Side-chain swaps in a minibinder for ClpS

The target was the ATP-dependent Clp protease adapter protein ClpS.

Target sequence: MSQFDHQHLSDTEEKQELKPPSMYKVIINNDDYTPMDFVIEVLMRFFKMDQERATDTMLQVHYKGKAVCGVYSAEIAETKVVQVNQYARENQHPLLCTMEQE

Starting binder sequence: DRLRREARRAYERLKAAVERAKSLGVKEALGYVKEIEQAGSVEKFIEMFGSVENALKDALFYADKVERILAQ

Computed backbone of the complex, before any changes:
């Protein structure tokens, strides 16, 4: 009986204070040193863009300073940020991926 | 707390390096850091990465890059 007594109390207590999960934009930021082809590769590999969309998004980064690459839950957005930045550093590029609440 | 203090120190180091690059007119050093300057605080900087550990790692990366250019 004890292992079942916590089920609805926990749910009830949290449902009154729970908000919808915040969603986060994942953003690729421009810099003066990362090659454009590398940005395209990142967009295709980590954000599932095809060549045409990745190219257009890379141009947005280049000319407008940044582009939103996707919108995710906090945990997934953090994972994307970590993966992209690690991949960039492994390839000796300063490409900066960031996240911000939508 | 300790990791957050380290991230703050790394962020302040990065800011100092950027301010030195600006005062010396070394534009090459500033090409790494434009979006980082828009953070405005260590708290906002940390939010950009989603974690304190990642913010620390990249603050150190960019500080090192700027400092190496300034040392040339």
């Amino acid at each position: 009986m004890s292992q079942f007594d916590h089920q609805h109390l926990s749910d009830t207590e949290e449902k009154q204070e729970l908000k919808p999960p915040s969603m986060y934009k994942v953003i690729i930021n421009n810099d003066d040193y990362t090659p454009m082809d590398f940005v395209i590769e990142v967009l295709m590999r980590f954000f599932k863009m095809d060549q045409e969309r990745a190219t257009d998004t890379m141009l947005q980064v280049h000319y407008k300073g940044k582009a939103v690459c996707g919108v995710y839950s906090a945990e997934i957005a953090e994972t994307k940020v970590v993966q992209v930045n690690q991949y960039a550093r492994e390839n000796q590029h300063p490409l900066l991926c960031t996240m911000e609440q939508e | 707390d300790r990791l957050r203090r380290e991230a703050r120190r790394a962020y302040e180091r990065l800011k100092a390096a950027v301010e030195r690059a600006k005062s010396l007119g070394v534009k090459e050093a500033l090409g790494y850091v434009k979006e980082i300057e828009q953070a405005g605080s260590v708290e906002k900087f940390i939010e950009m990465f989603g974690s304190v550990e990642n913010a620390l790692k990249d603050a150190l990366f960019y500080a090192d890059k700027v400092e190496r250019i300034l040392a040339q």

All structures here were predicted, and every statement about binding rests on a computed assessment of those interfaces, not on measurement.

M48Q, in the binder's third helix, was predicted to weaken binding sharply. M48 had rested against target T98 and shared a backbone hydrogen bond with target M99, whereas the variant could not be placed reliably. Glutamine has the same backbone groups, so the likelier problem was the loss of a nonpolar side chain. The starting design remained the reference, the best so far and the base for further swaps.

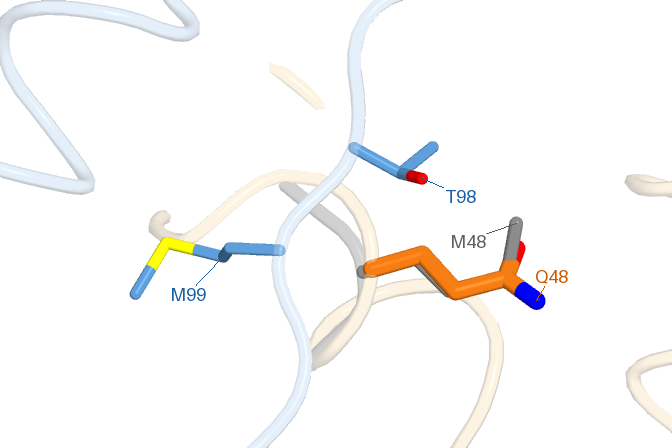
M48Q overlaid on the earlier pose near target T98 and M99, with the old side chain gray, the new one orange and target residues blue. Throughout, dashed lines are the polar contacts of just the one model drawn; a bond that most other predictions lack is treated as absent in the text.

With E35L, in the second helix, computed binding went down steeply. The binder's glutamate had lain against target N29, and with leucine no dependable pose emerged. Leucine's side chain cannot form hydrogen bonds, which may suit it poorly to this polar neighbor.

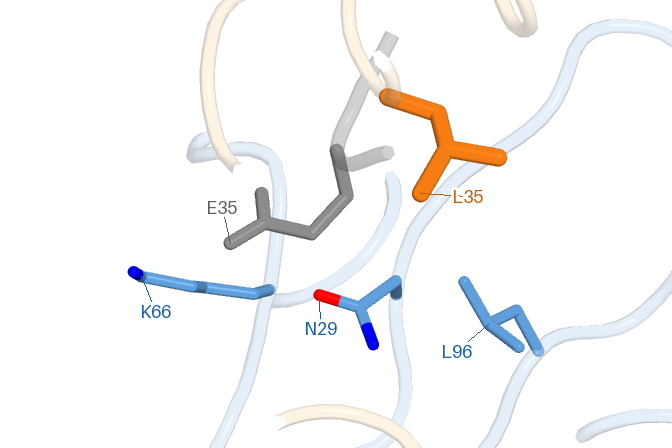
E35L overlaid on the earlier pose, with target N29, K66 and L96.

R68E, in the fourth helix, was expected to enhance affinity and became the reference. Neither arginine nor glutamate made lasting contact with ClpS here, so direct contacts did not explain the gain. Reversing the charge may have acted indirectly.

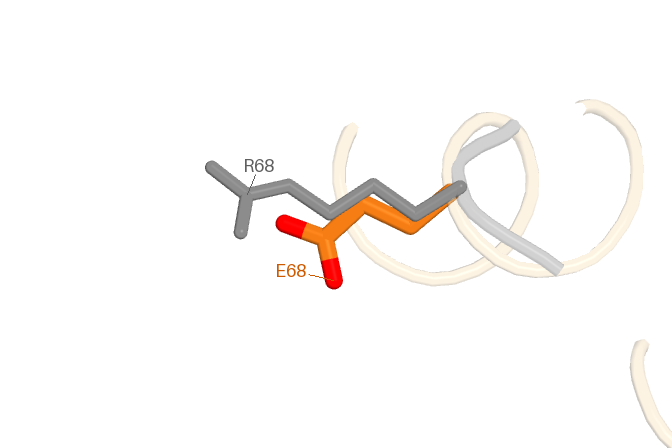
R68E, with no target residue near enough to be drawn.

Repeated on this new reference, E35L was again predicted to be very harmful. Here the binder's E35 had formed a salt bridge with target K66 as well as touching target N29. Leucine could offer no such charge pairing, and its complex was again uncertain.

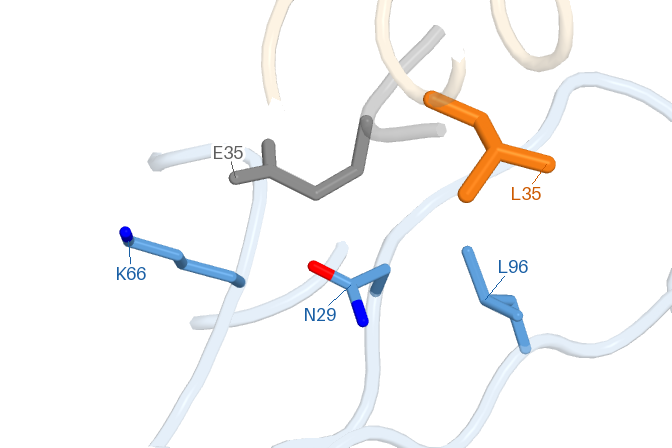
E35L with target N29, K66 and L96.

G31A, in the second helix, was expected to reduce affinity greatly. The binder's glycine had made a backbone hydrogen bond with target D32. Alanine touched target Y33 instead, and a new hydrogen bond from binder D58 to target N85 did not compensate. Even a methyl group may have been too much where the two chains came so close.

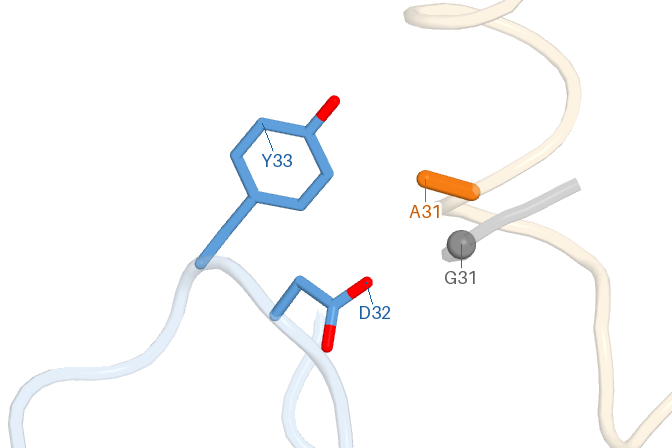
G31A with target D32 and Y33.

Computed binding fell a long way with E28D/Y32E/E35V/D58T. In the reference, binder E28 had a hydrogen bond involving backbone with target Y33, and binder Y32 lay against target Y33 and P94. Binder E35 and D58 formed salt bridges with target K66 and R89, respectively. The design gave up an aromatic ring and both charge pairs and had no trustworthy pose, but no single swap could be blamed.

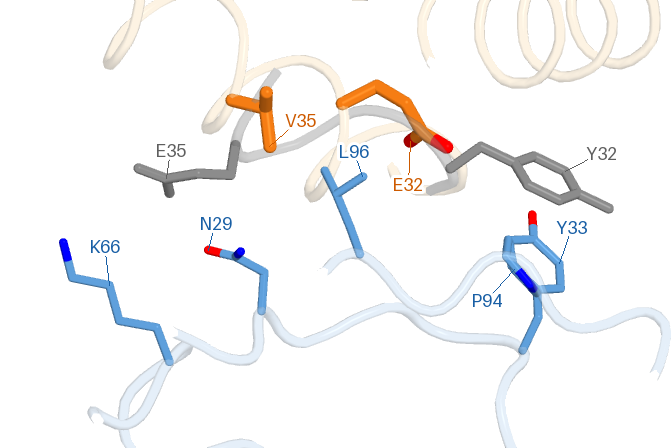
E35V and Y32E with target N29, Y33, K66, P94 and L96.

M48E was predicted to weaken binding severely. As with glutamine, the model could not settle on a complex to replace the one in which methionine met target T98 and M99. Both a neutral and a charged polar residue had now fared badly, suggesting that this position needed hydrophobic character.

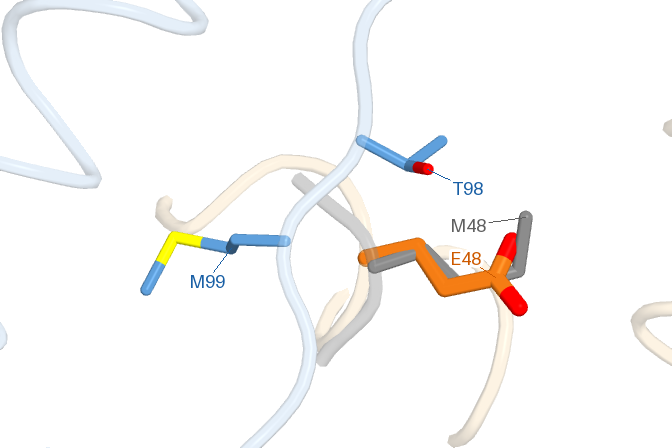
M48E with target T98 and M99.

F61E, in the fourth helix, was predicted to be highly harmful. The binder's phenyl ring had lain against target R89 and P94, and the variant's placement was unreliable. Although glutamate can pair with arginine, it apparently could not stand in for that broad nonpolar surface.

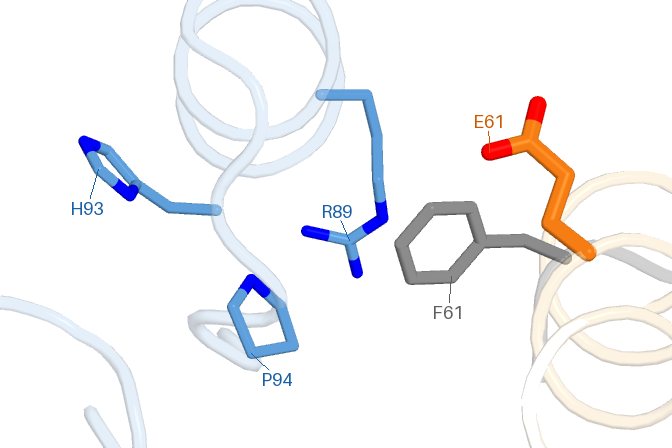
F61E overlaid on the earlier pose, with target R89, H93 and P94.

E28W/Y32Q/E47I/S51D was expected to reduce affinity by a wide margin. It altered the binder's E28 and Y32, both partners of target Y33, along with E47 and S51, which had only grazed target M99 and E78, respectively. Losing the tyrosine ring or bringing an acid near target E78 could each have mattered, but no credible pose was available to tell.

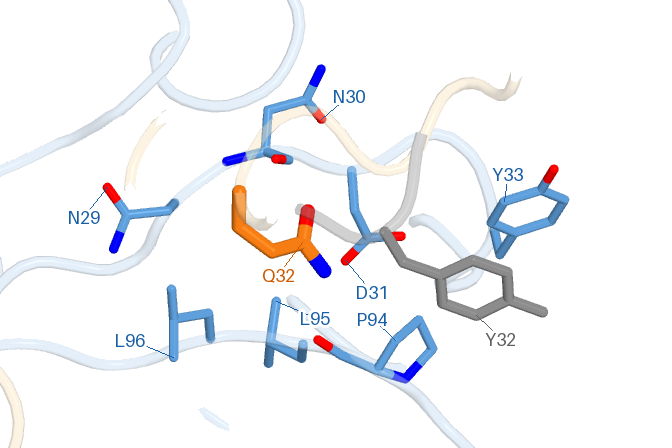
Y32Q overlaid on the earlier pose, with target N29, N30, D31, Y33, P94, L95 and L96.

E28W alone also sent computed binding far down. The hydrogen bond to target Y33 disappeared, and tryptophan only brushed that residue. Target D32 also lost its backbone bond to binder G31 and its salt bridge to binder K34. The bulky ring seemed to unsettle the neighboring contacts while adding little of its own.

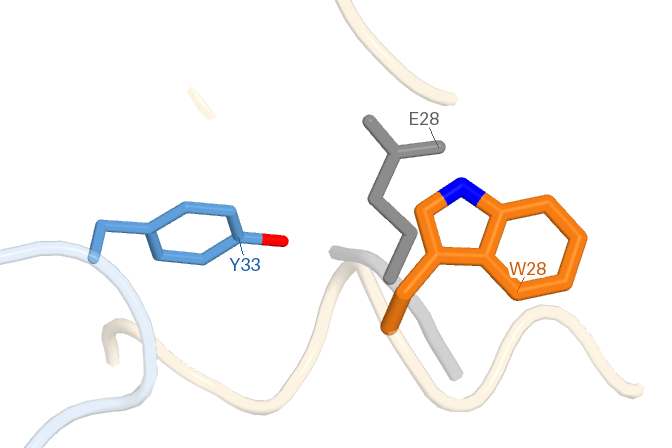
E28W with target Y33.

Y62F, in the fourth helix, was predicted to strengthen binding and was carried forward with R68E. Tyrosine had hydrogen bonded to target R89 and the backbone of target P94, while touching target P94 and L96. Phenylalanine made neither bond and simply nestled against target R89 and P94. A partly buried hydroxyl must repay the cost of leaving water, and perhaps this one had not.

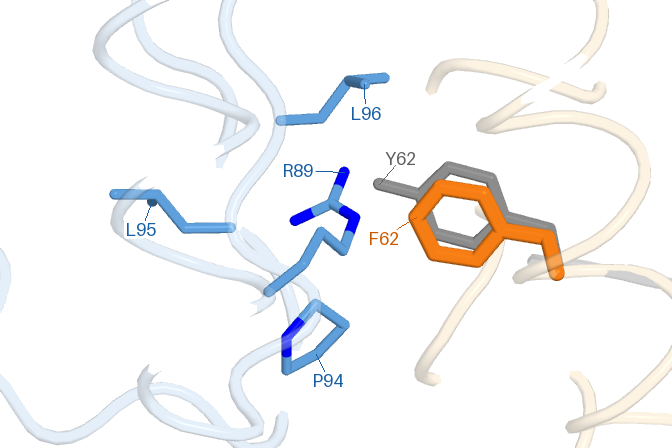
Y62F with target R89, P94, L95 and L96.

G31H/K34S/N54L/F61V was predicted to be strongly harmful. The binder's G31 and K34 had held target D32, its N54 had touched target V82, and its F61 had covered target R89 and P94. No convincing complex remained. Crowding at the glycine, a lost charge pair and a missing ring were all plausible causes, though this design could not separate them.

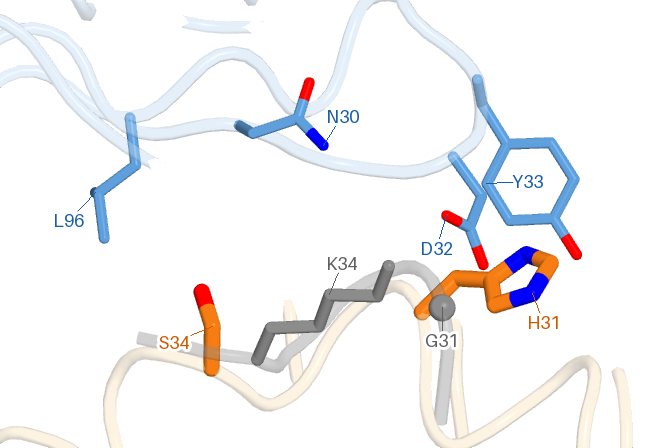
G31H and K34S overlaid on the earlier pose, with target N30, D32, Y33 and L96.

With F61L, computed binding dropped sharply. Leucine kept the contact with target R89 but no longer reached target P94. Being hydrophobic was apparently not enough here, and the size and flat shape of the ring probably counted too.

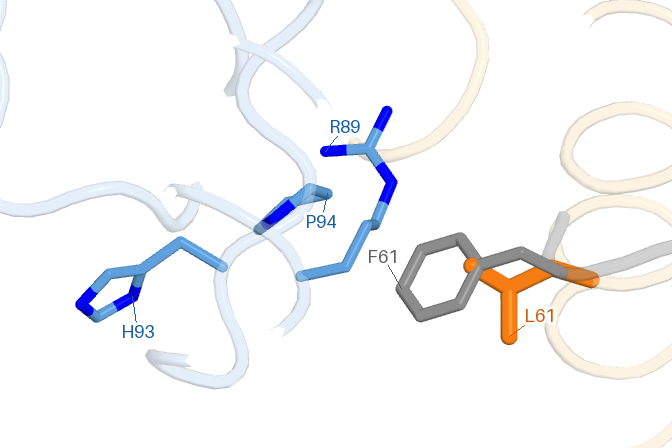
F61L with target R89, H93 and P94.

D58M, in the fourth helix, was expected to reduce affinity. It traded the salt bridge to target R89 for a contact with target N85, and binder F62 also lost touch with that arginine. Binder F49 gained a contact with target T98, and binder S51 a hydrogen bond to target E78, but these did not make up the difference. The aspartate may have helped position the arginine beside the binder's rings.

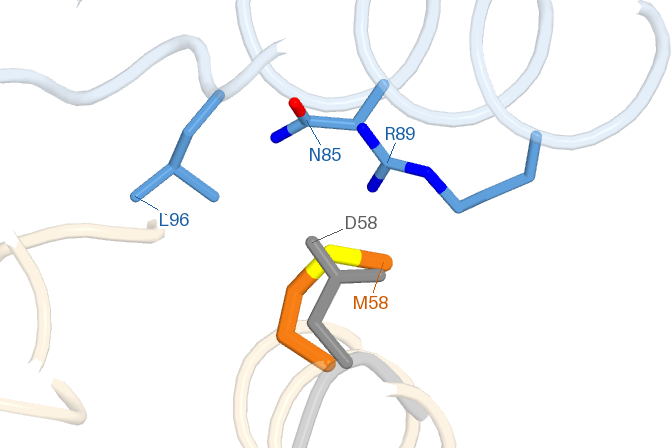
D58M with target N85, R89 and L96.

G50E, in the loop after the third helix, was predicted to weaken binding greatly. The binder's glycine had only skimmed target E78 and M99, and the variant's pose was uncertain. Glutamate may have been repelled by target E78, or the loop may have needed a backbone shape that glycine adopts most easily.

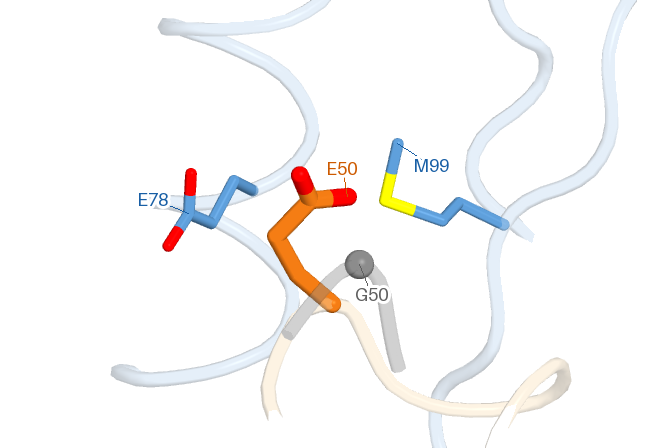
G50E with target E78 and M99.

Computed binding went down heavily with Y32V. The binder's tyrosine had spanned target Y33 and P94, whereas valine made only a glancing contact with target L96. Binder A29 and L30 picked up target D32 and Y33, respectively, while binder E28, G31 and K34 lost their polar links to that loop. The large ring had probably helped keep the second helix aligned.

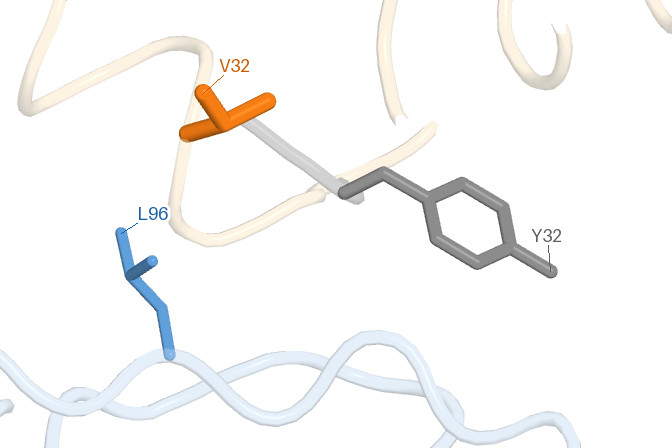
Y32V with target L96, the old binder overlaid on the new pose.

F61I was predicted to be harmful, though less so than F61L. Like leucine, isoleucine retained target R89 and lost target P94, so the contacts did not explain the difference between them. Neither branched side chain matched the ring.

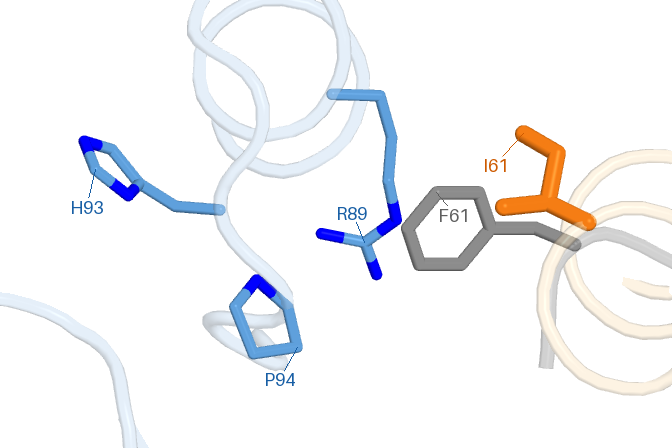
F61I with target R89, H93 and P94.

L30M/E35Q/Q38K/K65N was predicted to strengthen binding and became the reference. Of the four original binder residues, only E35 had held a steady contact, with target N29. Its replacement, Q35, hydrogen bonded to target D31 and to the backbones of target N29 and P94, and also touched target L96. Unlike a carboxylate, an amide can donate hydrogen bonds, which plausibly suited these acceptors. Binder M30 met target Y33, while binder K38 and N65 bonded to the backbones of target N30 and R89, respectively.

Other contacts in that design shifted too. Binder Y32 left target Y33 for target H93 and a hydrogen bond to the backbone of target Q92, and binder F49 gained target V81. The earlier hydrogen bonds from binder E28 and G31 were lost. Because the four swaps arrived together, the gain belonged to the set.

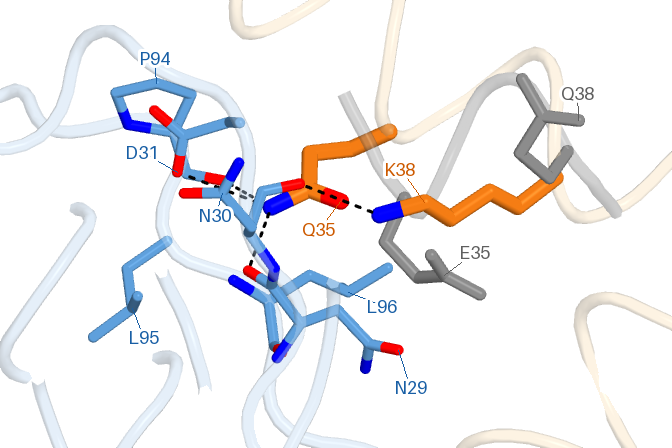
E35Q and Q38K with target N29, N30, D31, P94, L95 and L96, the old binder overlaid on the new pose.

G31N was expected to reduce affinity substantially. The binder's glycine had been in only faint contact with target D31, Y33 and P94. Asparagine touched target D31 and bonded to the backbone of target N30, but the pose shifted. Binder M30 lost target Y33, binder Y32 lost target Q92 and H93, and binder K38 came near the like-charged target K66. New contacts from binder E28 to target Y33 and binder F62 to target P94 did not offset this. As with alanine, there seemed to be too little room for a side chain.

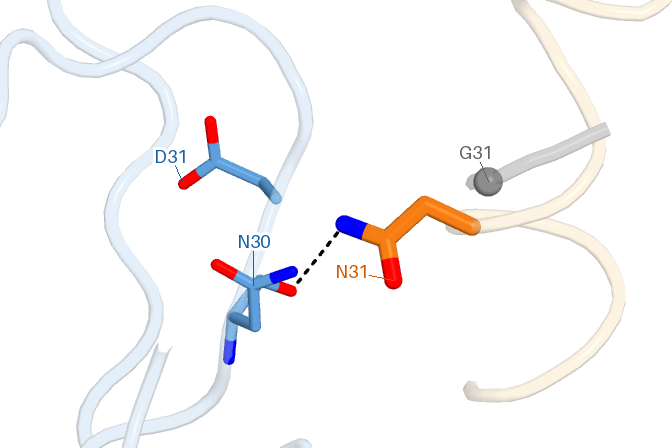
G31N with target N30 and D31, the old binder overlaid on the new pose.

The best design overall carried L30M/E35Q/Q38K/Y62F/K65N/R68E. Its interface was modelled with confidence, and its predicted binding was far stronger than that of the starting design.

Final binder sequence: DRLRREARRAYERLKAAVERAKSLGVKEAMGYVKQIEKAGSVEKFIEMFGSVENALKDALFFADNVEEILAQ

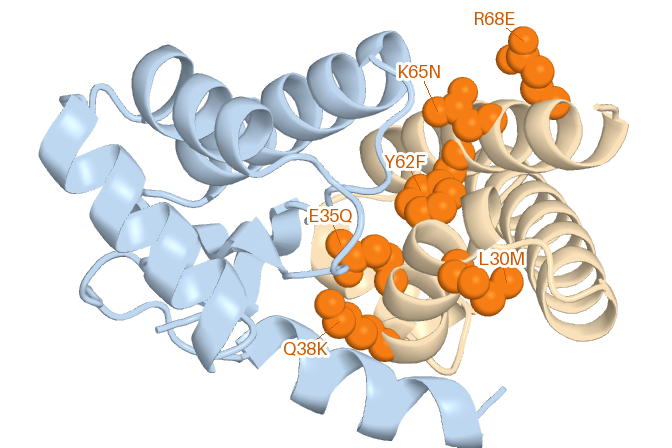
The whole final complex, with the target pale blue, the binder pale orange and side chains that differ from the start as orange spheres.

Around target R89, the predictions favored phenylalanines at binder positions 61 and 62 and an aspartate at 58 to pair with the charge. Along the target's loops near D31 and P94, they favored glycine at binder position 31, tyrosine at 32 and a polar residue at 35, with K34 pairing with target D32. The binder's M30, Q35, K38 and N65 were favored as a group, and E68 without any steady contact. Toward target L96 and T98, the preferred design kept hydrophobic M48 and F49 on the binder, followed by G50. On the binder side, the predictions argued against side chains at 31, tryptophan at 28, leucine at 35, polar residues at 48, glutamate at 50, and removing the ring at 32 or 61 or the charge at 58.